The target was a RutC family protein from Alphaproteobacteria, and the binder was a nanobody whose residues are numbered sequentially along the chain.

Target sequence: MHTFHNPKQIAGPFGHYEHGVETALPGRLMHVSGQIGVAPDGDVPEGIAAQTKLVWQNICAVLAEAGMTAQDIVKTNTYILDRDYVPVLAEMRKRFLGEDHRGASTTLVVSSLVRPGWLVEIDAVAIAP

Starting nanobody, the first reference: QVQLQESGGGLVQAGGSLRLSCAVSGSTFSSYYYGWYRQAPGKQREFVASISKDDVALYRDSVKGRFTISRDNAKNTVYLQMNSLKPEDTAVYYCNADRFDYRKPGGFTEYWGQGTQVTVSS

Co-folded model of the target and the binder:
């Protein structure tokens, strides 16, 4: 079970996230390595929408190996090349996590990712019983 | 099982317009996200547009302002209105439907149509 914390004495979240996500132990914890928008055949499609869709598919595939779901995600870190990608990130997050998902989040605009053509990378932490 | 059938492709001069249709059958239309993708010969299939269950549309940058995705829940049909067409828009256009059940491990389901050819002459 996750408990969500948003102090009223500070500004509320600027988007769909929580300031704090608390999970009681014991449980299983998974760190999902940063995923990029790569298809199973190694192809990285053009454009932020296609890449972000693949990032979430890859994250959820990793979680599924341990019988975890997207609802078990408690924290994400997101790295993008352009702040204009934020609306696409928000729509894709809603598609894969649902509107009711509550988790902690960090989003940064960075100068580059490891390889040319990569527009977005997301890592995640998930906790389940 | 969902089935997708595209129509409305054809030959058009640069600057012209076409409207693609995607008829959806075999499941509940409103439970899916829909999109249009395209593939020119020798190139990778690329994203064109998508529309959410709540009618939020996303577009690739090169078609923004020229193309409009929409859906008609009563007719179980997805549309792509393509205006100000350019020769570089020439491709086979594919309709896509997907659904993700975020409550289940591996809950992703995706379907593709057979495609419709769009050719824009210079």
């Amino acid at each position: 079970m996750h408990t969500f914390h948003n102090p009223k004495q500070i500004a509320g979240p600027f988007g769909h996230y929580e300031h704090g996500v608390e999970t009681a132990l014991p449980g299983r914890l998974m760190h999902v390595s940063g995923q990029i928008g790569v298809a199973p055949d190694g192809d990285v499609p053009e454009g932020i929408a296609a890449q972000t869709k693949l990032v979430w598919q890859n994250i959820c595939a990793v979680l599924a190996e341990a019988g975890m779901t997207a609802q078990d995600i408690v924290k994400t870190n997101t790295y993008i090349l352009d702040r204009d990608y934020v609306p696409v990130l928000a729509e894709m997050r809603k598609r894969f996590l649902g509107e009711d998902h509550r988790g902690a989040s960090t989003t940064l605009v960075v100068s580059s990712l490891v390889r040319p053509g990569w527009l977005v990378e997301i890592d995640a932490v998930a906790i389940a019983p | 099982q969902v089935q997708l059938q595209e129509s409305g492709g054809g030959l058009v001069q640069a600057g012209g317009s076409l409207r693609l249709s995607c008829a959806v059958s075999g499941s509940t239309f409103s439970s899916y996200y829909y999109g249009w993708y395209r593939q020119a010969p020798g190139k990778q299939r690329e994203f064109v547009a998508s529309i959410s269950k709540d009618d939020v549309a996303l577009y690739r940058d090169s078609v923004k302002g020229r193309f409009t995705i929409s859906r008609d829940n009563a007719k179980n049909t997805v549309y792509l209105q393509m205006n100000s067409l350019k020769p570089e828009d020439t491709a086979v256009y594919y309709c896509n439907a997907d659904r993700f059940d975020y409550r289940k491990p591996g809950g992703f389901t995706e379907y593709w149509g057979q495609g419709t050819q769009v050719t824009v002459s210079s």

Every effect reported here rests on how a structure prediction model scored the interface, and the structures are computed too; nothing was measured in a laboratory.

The first mutant carried the substitution Y33D in CDR1. In the reference, the binder's Y33 packed against R95, a basic residue on a target helix. The mutant was a better predicted binder and became the new reference. D33 itself only grazed R95, but the contacts around it changed: the binder's Y37 formed a hydrogen bond to K53, S50 formed one to R95, and the backbone of V56 formed another to R95. D98 lost its salt bridge with R95. A small acidic side chain probably suits this basic neighborhood better than a bulky ring.

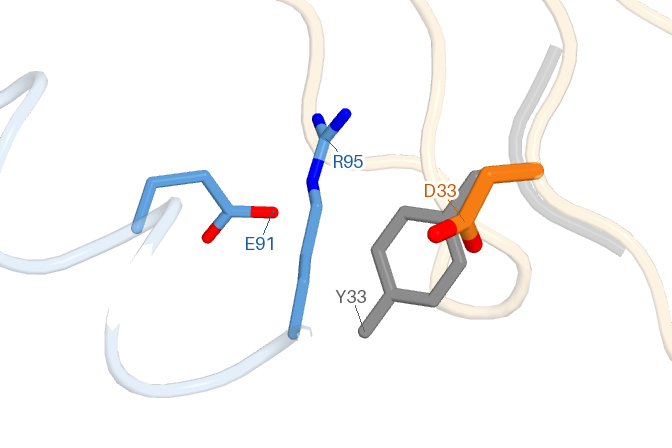
Y33D beside target residues E91 and R95, with the old side chain in gray, the new one in orange and the target's residues in blue. Here and below, any dashes link polar atoms that lie close in one sampled model; only those that persist from model to model count as bonds in the text.

Next came S52T in CDR2. The binder's S52 made only light contact with E91 and R95 on the target. The mutant was predicted to bind far more weakly, and the reference stayed as it was. The model did not settle on a reliable placement for the mutant, so there were no new contacts to interpret. Threonine keeps serine's hydroxyl, which leaves its extra bulk as the likelier problem.

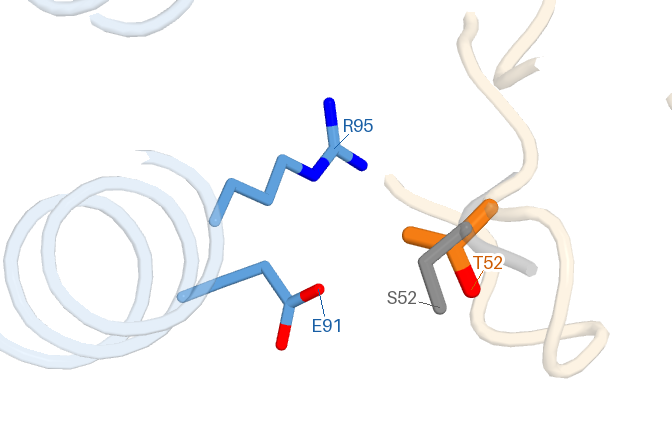
S52T, shown with target residues E91 and R95.

The substitution L58R was also in CDR2. The binder's L58 packed on the target's V88 and E91, using a nonpolar side chain in a patch that is part greasy and part acidic. This change was expected to hurt badly, so L58 was kept. Again the model gave no dependable position for the mutant. Arginine might have been expected to pair with E91, but any such attraction evidently did not make up for placing a long, charged side chain where leucine had been.

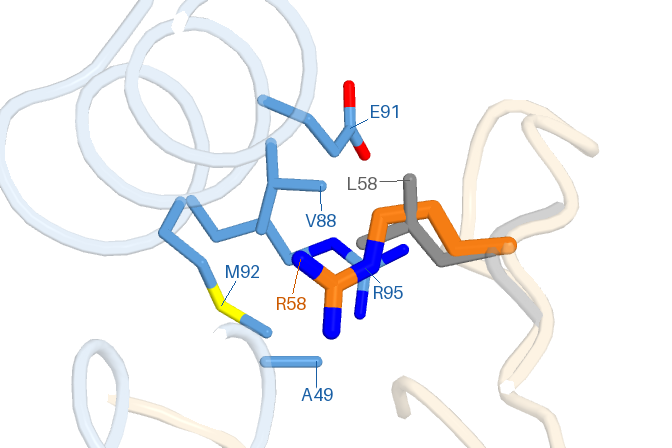
L58R laid onto the earlier design's pose, near target residues A49, V88, E91, M92 and R95.

In CDR3, P105Y replaced a proline that packed on A64, G67, M68 and T69 of the target. The mutant was a poorer predicted binder than the reference, which was retained. Y105 still packed on A64 and G67 but no longer on M68 or T69. The large ring was probably a poor match for a surface built largely of small residues.

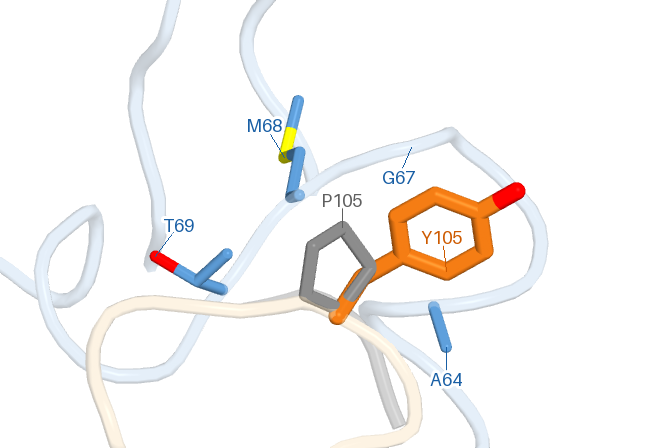
P105Y against target residues A64, G67, M68 and T69.

D54E lengthened an acidic side chain in CDR2. The binder's D54 lay at the edge of the interface, just reaching the target's basic K94. Predicted binding was essentially unchanged, and the reference was not replaced. E54 made no lasting contact with the target. Both side chains carry the same negative charge, and little contact was at stake, which may be why the swap was neutral.

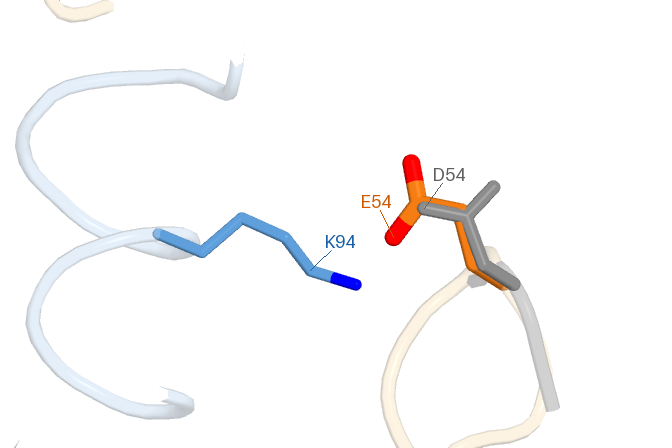
D54E and the nearby target residue K94.

Another mutant returned to position 58 with L58F. The binder's leucine there still packed on V88 and E91 of the target. The phenylalanine was predicted to bind more weakly, and L58 stayed in the reference. F58 actually touched more of the target, packing on A49, V88, E91 and M92. D33 gained packing and a salt bridge with R95, and F47 packed on A50. In exchange, three hydrogen bonds disappeared: S50 to R95, the backbone of V56 to R95, and the backbone of Y102 to T69. The larger ring probably fitted only at the expense of those bonds.

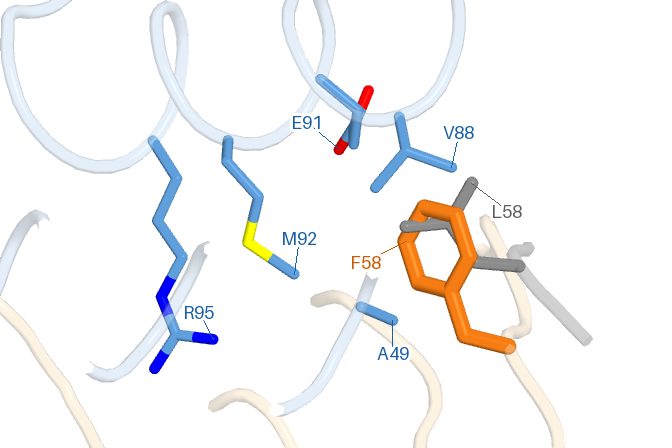
L58F among target residues A49, V88, E91, M92 and R95.

Three CDR3 substitutions were then made together: Y102W, R103Q and G106L. In the reference, Y102 packed on the target's Q71, L97 and G98 while its backbone bonded to T69; R103 packed on Q71; and G106 brushed A64. The combination was a poorer predicted binder, and none of the three was carried forward. W102 packed only on T69, Q103 had no stable contact, and L106 formed a backbone-to-backbone hydrogen bond with A61. E110 gained a hydrogen bond to Q57, but P105 lost its packing on A64, G67 and T69. The added bulk may have disturbed the loop, though this mutant cannot show which substitution was responsible.

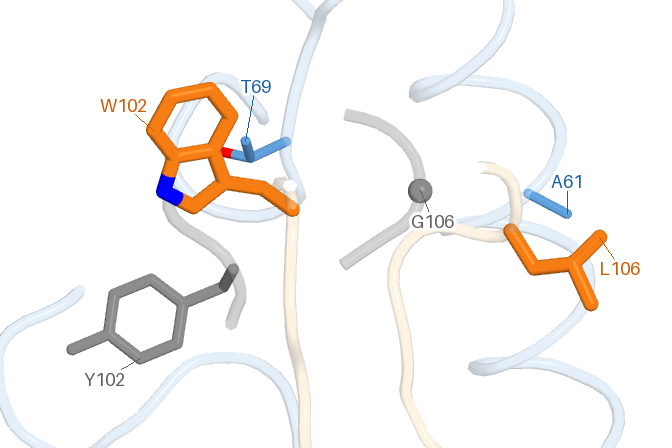
Y102W and G106L near target residues A61 and T69, with the old binder laid onto the new pose.

Y102I tested position 102 alone, replacing the same tyrosine, with its packing on Q71, L97 and G98 and its backbone bond to T69. It was expected neither to help nor to hurt, and Y102 remained in the reference. I102 kept the backbone bond to T69, added a backbone-to-backbone one with Q71, and packed on A70, Q71, L97 and H101. D33 also packed on R95. Isoleucine is nonpolar and fairly large, so it could probably replace much of the tyrosine's packing without an aromatic ring.

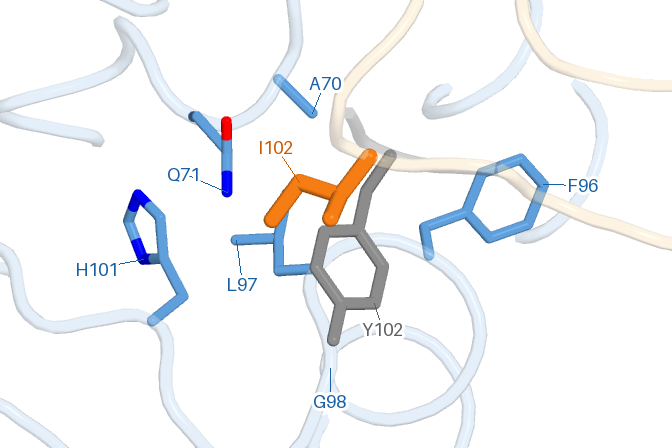
Y102I with target residues A70, Q71, F96, L97, G98 and H101.

At position 33, now an aspartate that only skimmed the target's R95, the substitution D33E added length while keeping the charge. The mutant and the reference were predicted to bind about equally well, so D33 stayed. E33 packed on R95 and formed a salt bridge with it, and L58 gained packing on A49. Elsewhere, Q44 lost a hydrogen bond to D43 and E110 lost its salt bridge with K53. The new charge pairing may simply have been offset by the lost one.

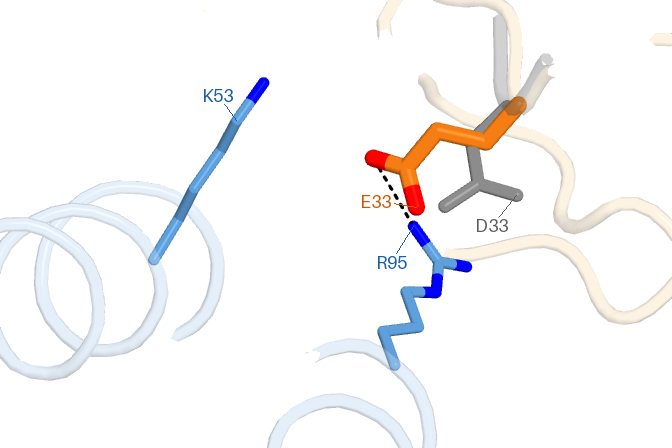
D33E in relation to target residues K53 and R95.

G106E put an acidic side chain where the binder's glycine had only glanced against A64 of the target. The result was a predicted tie, and the reference kept its glycine. E106 made the same faint contact with A64. A side chain that interacts so little with the target would be expected to change little, whatever its charge.

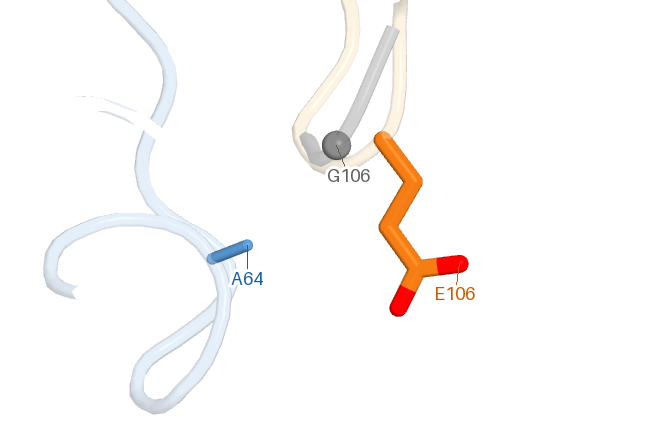
G106E beside target residue A64.

S50G removed a CDR2 side chain that hydrogen-bonded to R95 on the target. The mutant was a poorer predicted binder, and S50 was retained. G50 had no stable contact, and the backbone bond from V56 to R95 was lost as well. D33 did gain packing and a salt bridge with R95, but that was not enough to compensate. Losing serine's polar hydroxyl is the likely reason.

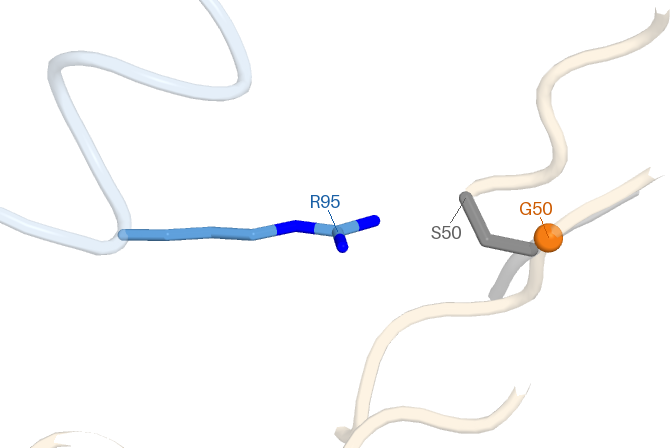
S50G near target residue R95.

L58K placed a second basic residue at position 58, where the reference leucine packed on the target's V88 and E91. It was predicted to bind much more weakly, and the leucine was kept. As with arginine, the model found no trustworthy placement. The two results together suggest that a positive charge is poorly tolerated here, even with acidic E91 close by.

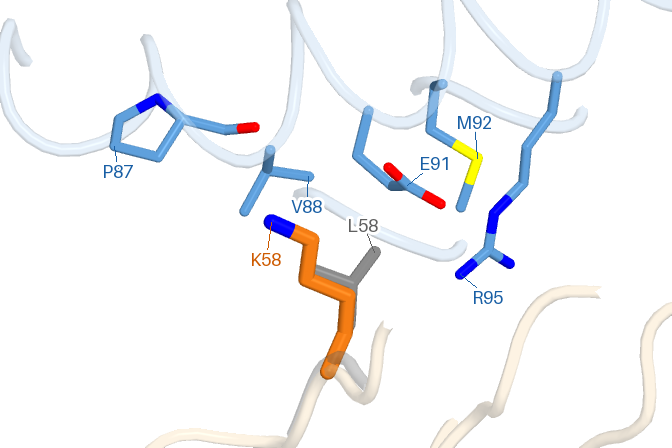
L58K laid onto the earlier design's pose, with target residues P87, V88, E91, M92 and R95.

F100Y added a hydroxyl to a CDR3 ring that packed on C60 and F96 of the target. This mutant was a better predicted binder and became the reference. Y100 kept both of those contacts and also packed on A70, while R103 no longer packed on Q71. No hydrogen bond from the new hydroxyl appeared, so the contacts explain the gain only in part; a more polar side chain may simply suit this position.

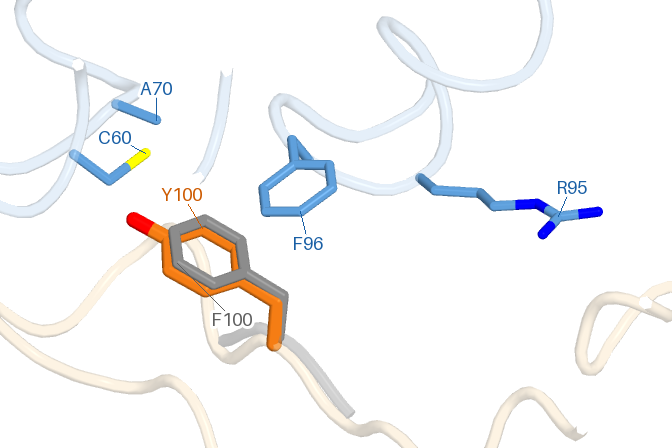
F100Y around target residues C60, A70, R95 and F96.

G107L changed a CDR3 glycine that had no stable contact with the target. The change was expected to hurt, and G107 remained. L107 packed on A61, but P105 lost its packing on A64 and M68, and Q44 lost its packing on D43. The leucine's bulk probably gained one contact by disturbing better ones.

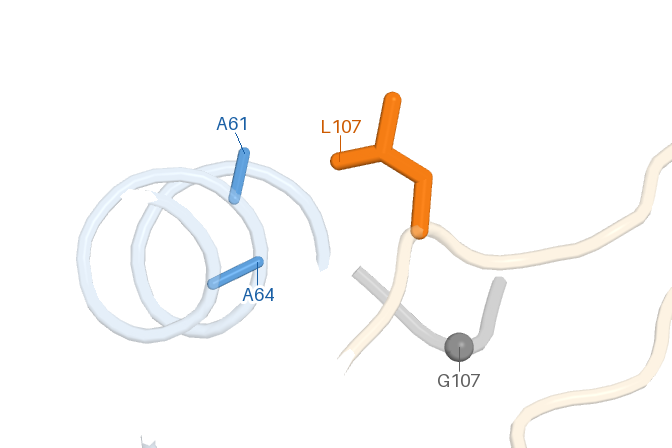
G107L by target residues A61 and A64, with the old binder laid onto the new pose.

Y100Q, P105A and F108Y were introduced together in CDR3. Before the change, Y100 packed on the target's C60, A70 and F96; P105 packed on A64, G67, M68 and T69; and F108 packed on Q57. The triple mutant was predicted to bind more tightly and became the reference. Q100 formed a hydrogen bond to the backbone of F96 and still packed on that residue. A105 kept its contacts with A64 and G67, and Y108 packed on Q57 and F96 while also hydrogen-bonding to Q57. The backbone of Y102 gained hydrogen bonds with the backbones of A70 and Q71. Polar groups meeting polar partners may account for the gain, but the three substitutions cannot be credited separately.

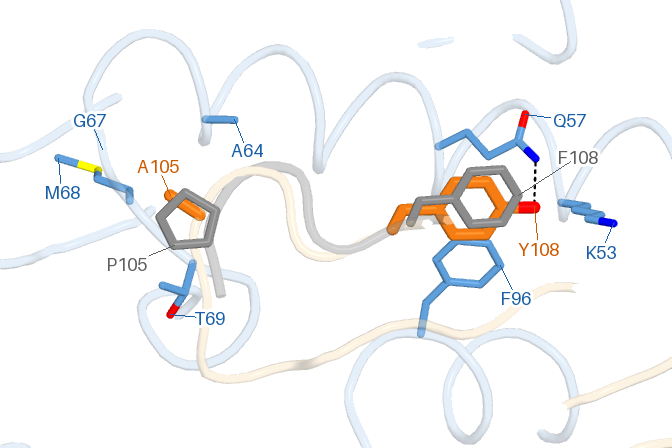
P105A and F108Y with target residues K53, Q57, A64, G67, M68, T69 and F96.

L58V shortened the CDR2 leucine, which in this reference packed on A49, V88, E91 and R95 of the target. The mutant was a far poorer predicted binder, so L58 was kept. V58 only brushed A49 and V88 and lost touch with E91 and R95. Valine is just as nonpolar, so the missing size is the probable cause.

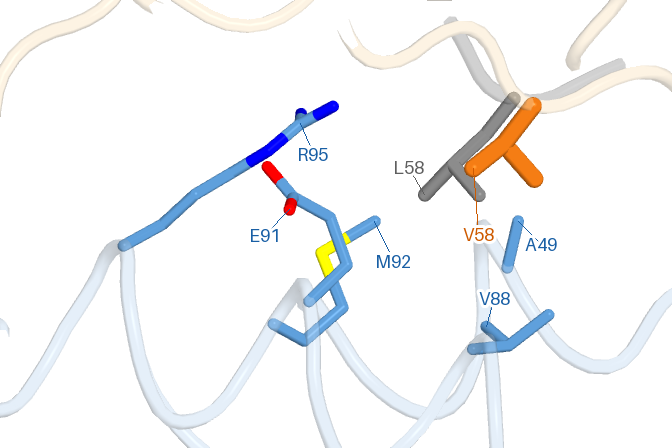
L58V and target residues A49, V88, E91, M92 and R95.

The mutant that followed combined Q100Y, Y108F and E110D. In the reference, Q100 packed on F96 and hydrogen-bonded to its backbone, Y108 packed on Q57 and F96 and hydrogen-bonded to Q57, and E110 formed a salt bridge with K53. The combination was expected to hurt severely, and the reference stood. Y100 packed on F96 and hydrogen-bonded to Q57, F108 moved to C60 and A61, and D110 merely grazed Q57. An earlier reference had carried Y100 and F108 alongside E110 without so large a penalty, which makes the shorter acid and its lost salt bridge a suspect, though not a proven one.

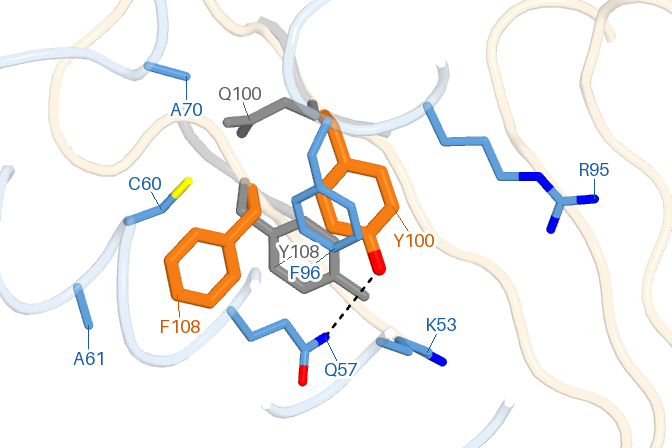
Q100Y and Y108F among target residues K53, Q57, C60, A61, A70, R95 and F96.

The best design overall was therefore the triple mutant that introduced Q100, A105 and Y108. It differs from the starting nanobody by Y33D, F100Q, P105A and F108Y, and it was a far better predicted binder than that start, though the model had only moderate confidence in its interface.

Final nanobody: QVQLQESGGGLVQAGGSLRLSCAVSGSTFSSYDYGWYRQAPGKQREFVASISKDDVALYRDSVKGRFTISRDNAKNTVYLQMNSLKPEDTAVYYCNADRQDYRKAGGYTEYWGQGTQVTVSS

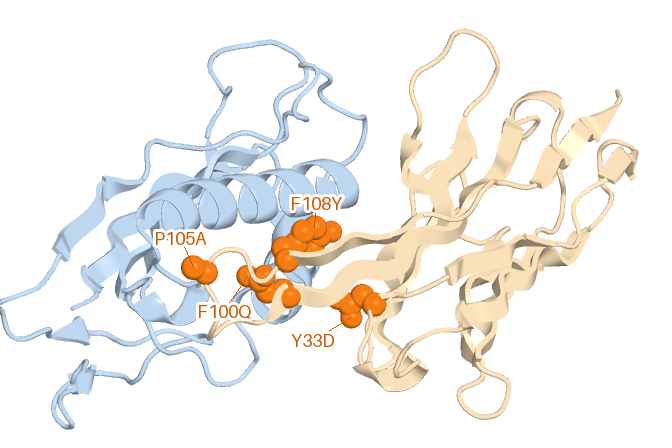
The whole final complex, with the target in pale blue, the binder in pale orange and the side chains that differ from the start as orange spheres.

The predictions favor a binder that meets this target with a precise nonpolar contact in CDR2, surrounded by hydrogen bonds and acidic side chains. Position 58 was the most sensitive one tested. It wants leucine, which packs on A49, V88, E91 and R95 of the target: valine was too small, phenylalanine cost hydrogen bonds nearby, and lysine and arginine fared very badly.

The target's basic residues, K53, K94 and R95, favor polar or acidic partners. Serine at position 50 should stay for its hydrogen bond to R95, and serine at 52 should not be enlarged to threonine. At 33, aspartate improved on tyrosine, and glutamate did equally well; at 54, either acid served. D98 and E110 both form salt bridges with K53 in the final model. D98 was never varied, and E110 was shortened only alongside other changes, so keeping both is prudent rather than proven. The same goes for R60, which pairs with the target's E46.

In CDR3, position 102 accepts tyrosine or isoleucine, provided its backbone can still bond to the target; tryptophan appeared only in a combination that did worse. Position 105 favors a small residue against A64 and G67: tyrosine did worse there, while alanine arrived with two other changes. At 100, tyrosine improved on phenylalanine, and glutamine belongs to the best design. Tyrosine at 108 can reach Q57 and F96, but its own contribution was never isolated. Glycine is the safer choice at 107, where leucine hurt, while 106 tolerated glutamate without benefit.

The main things to avoid are a positive charge or a change of size at 58, extra bulk at 52, 105 and 107, and the loss of the serine hydroxyl at 50. A further lesson is that new contacts alone are a poor guide: phenylalanine at 58 and leucine at 107 both gained some, and both were predicted to bind more weakly because, it seems, better contacts were lost around them.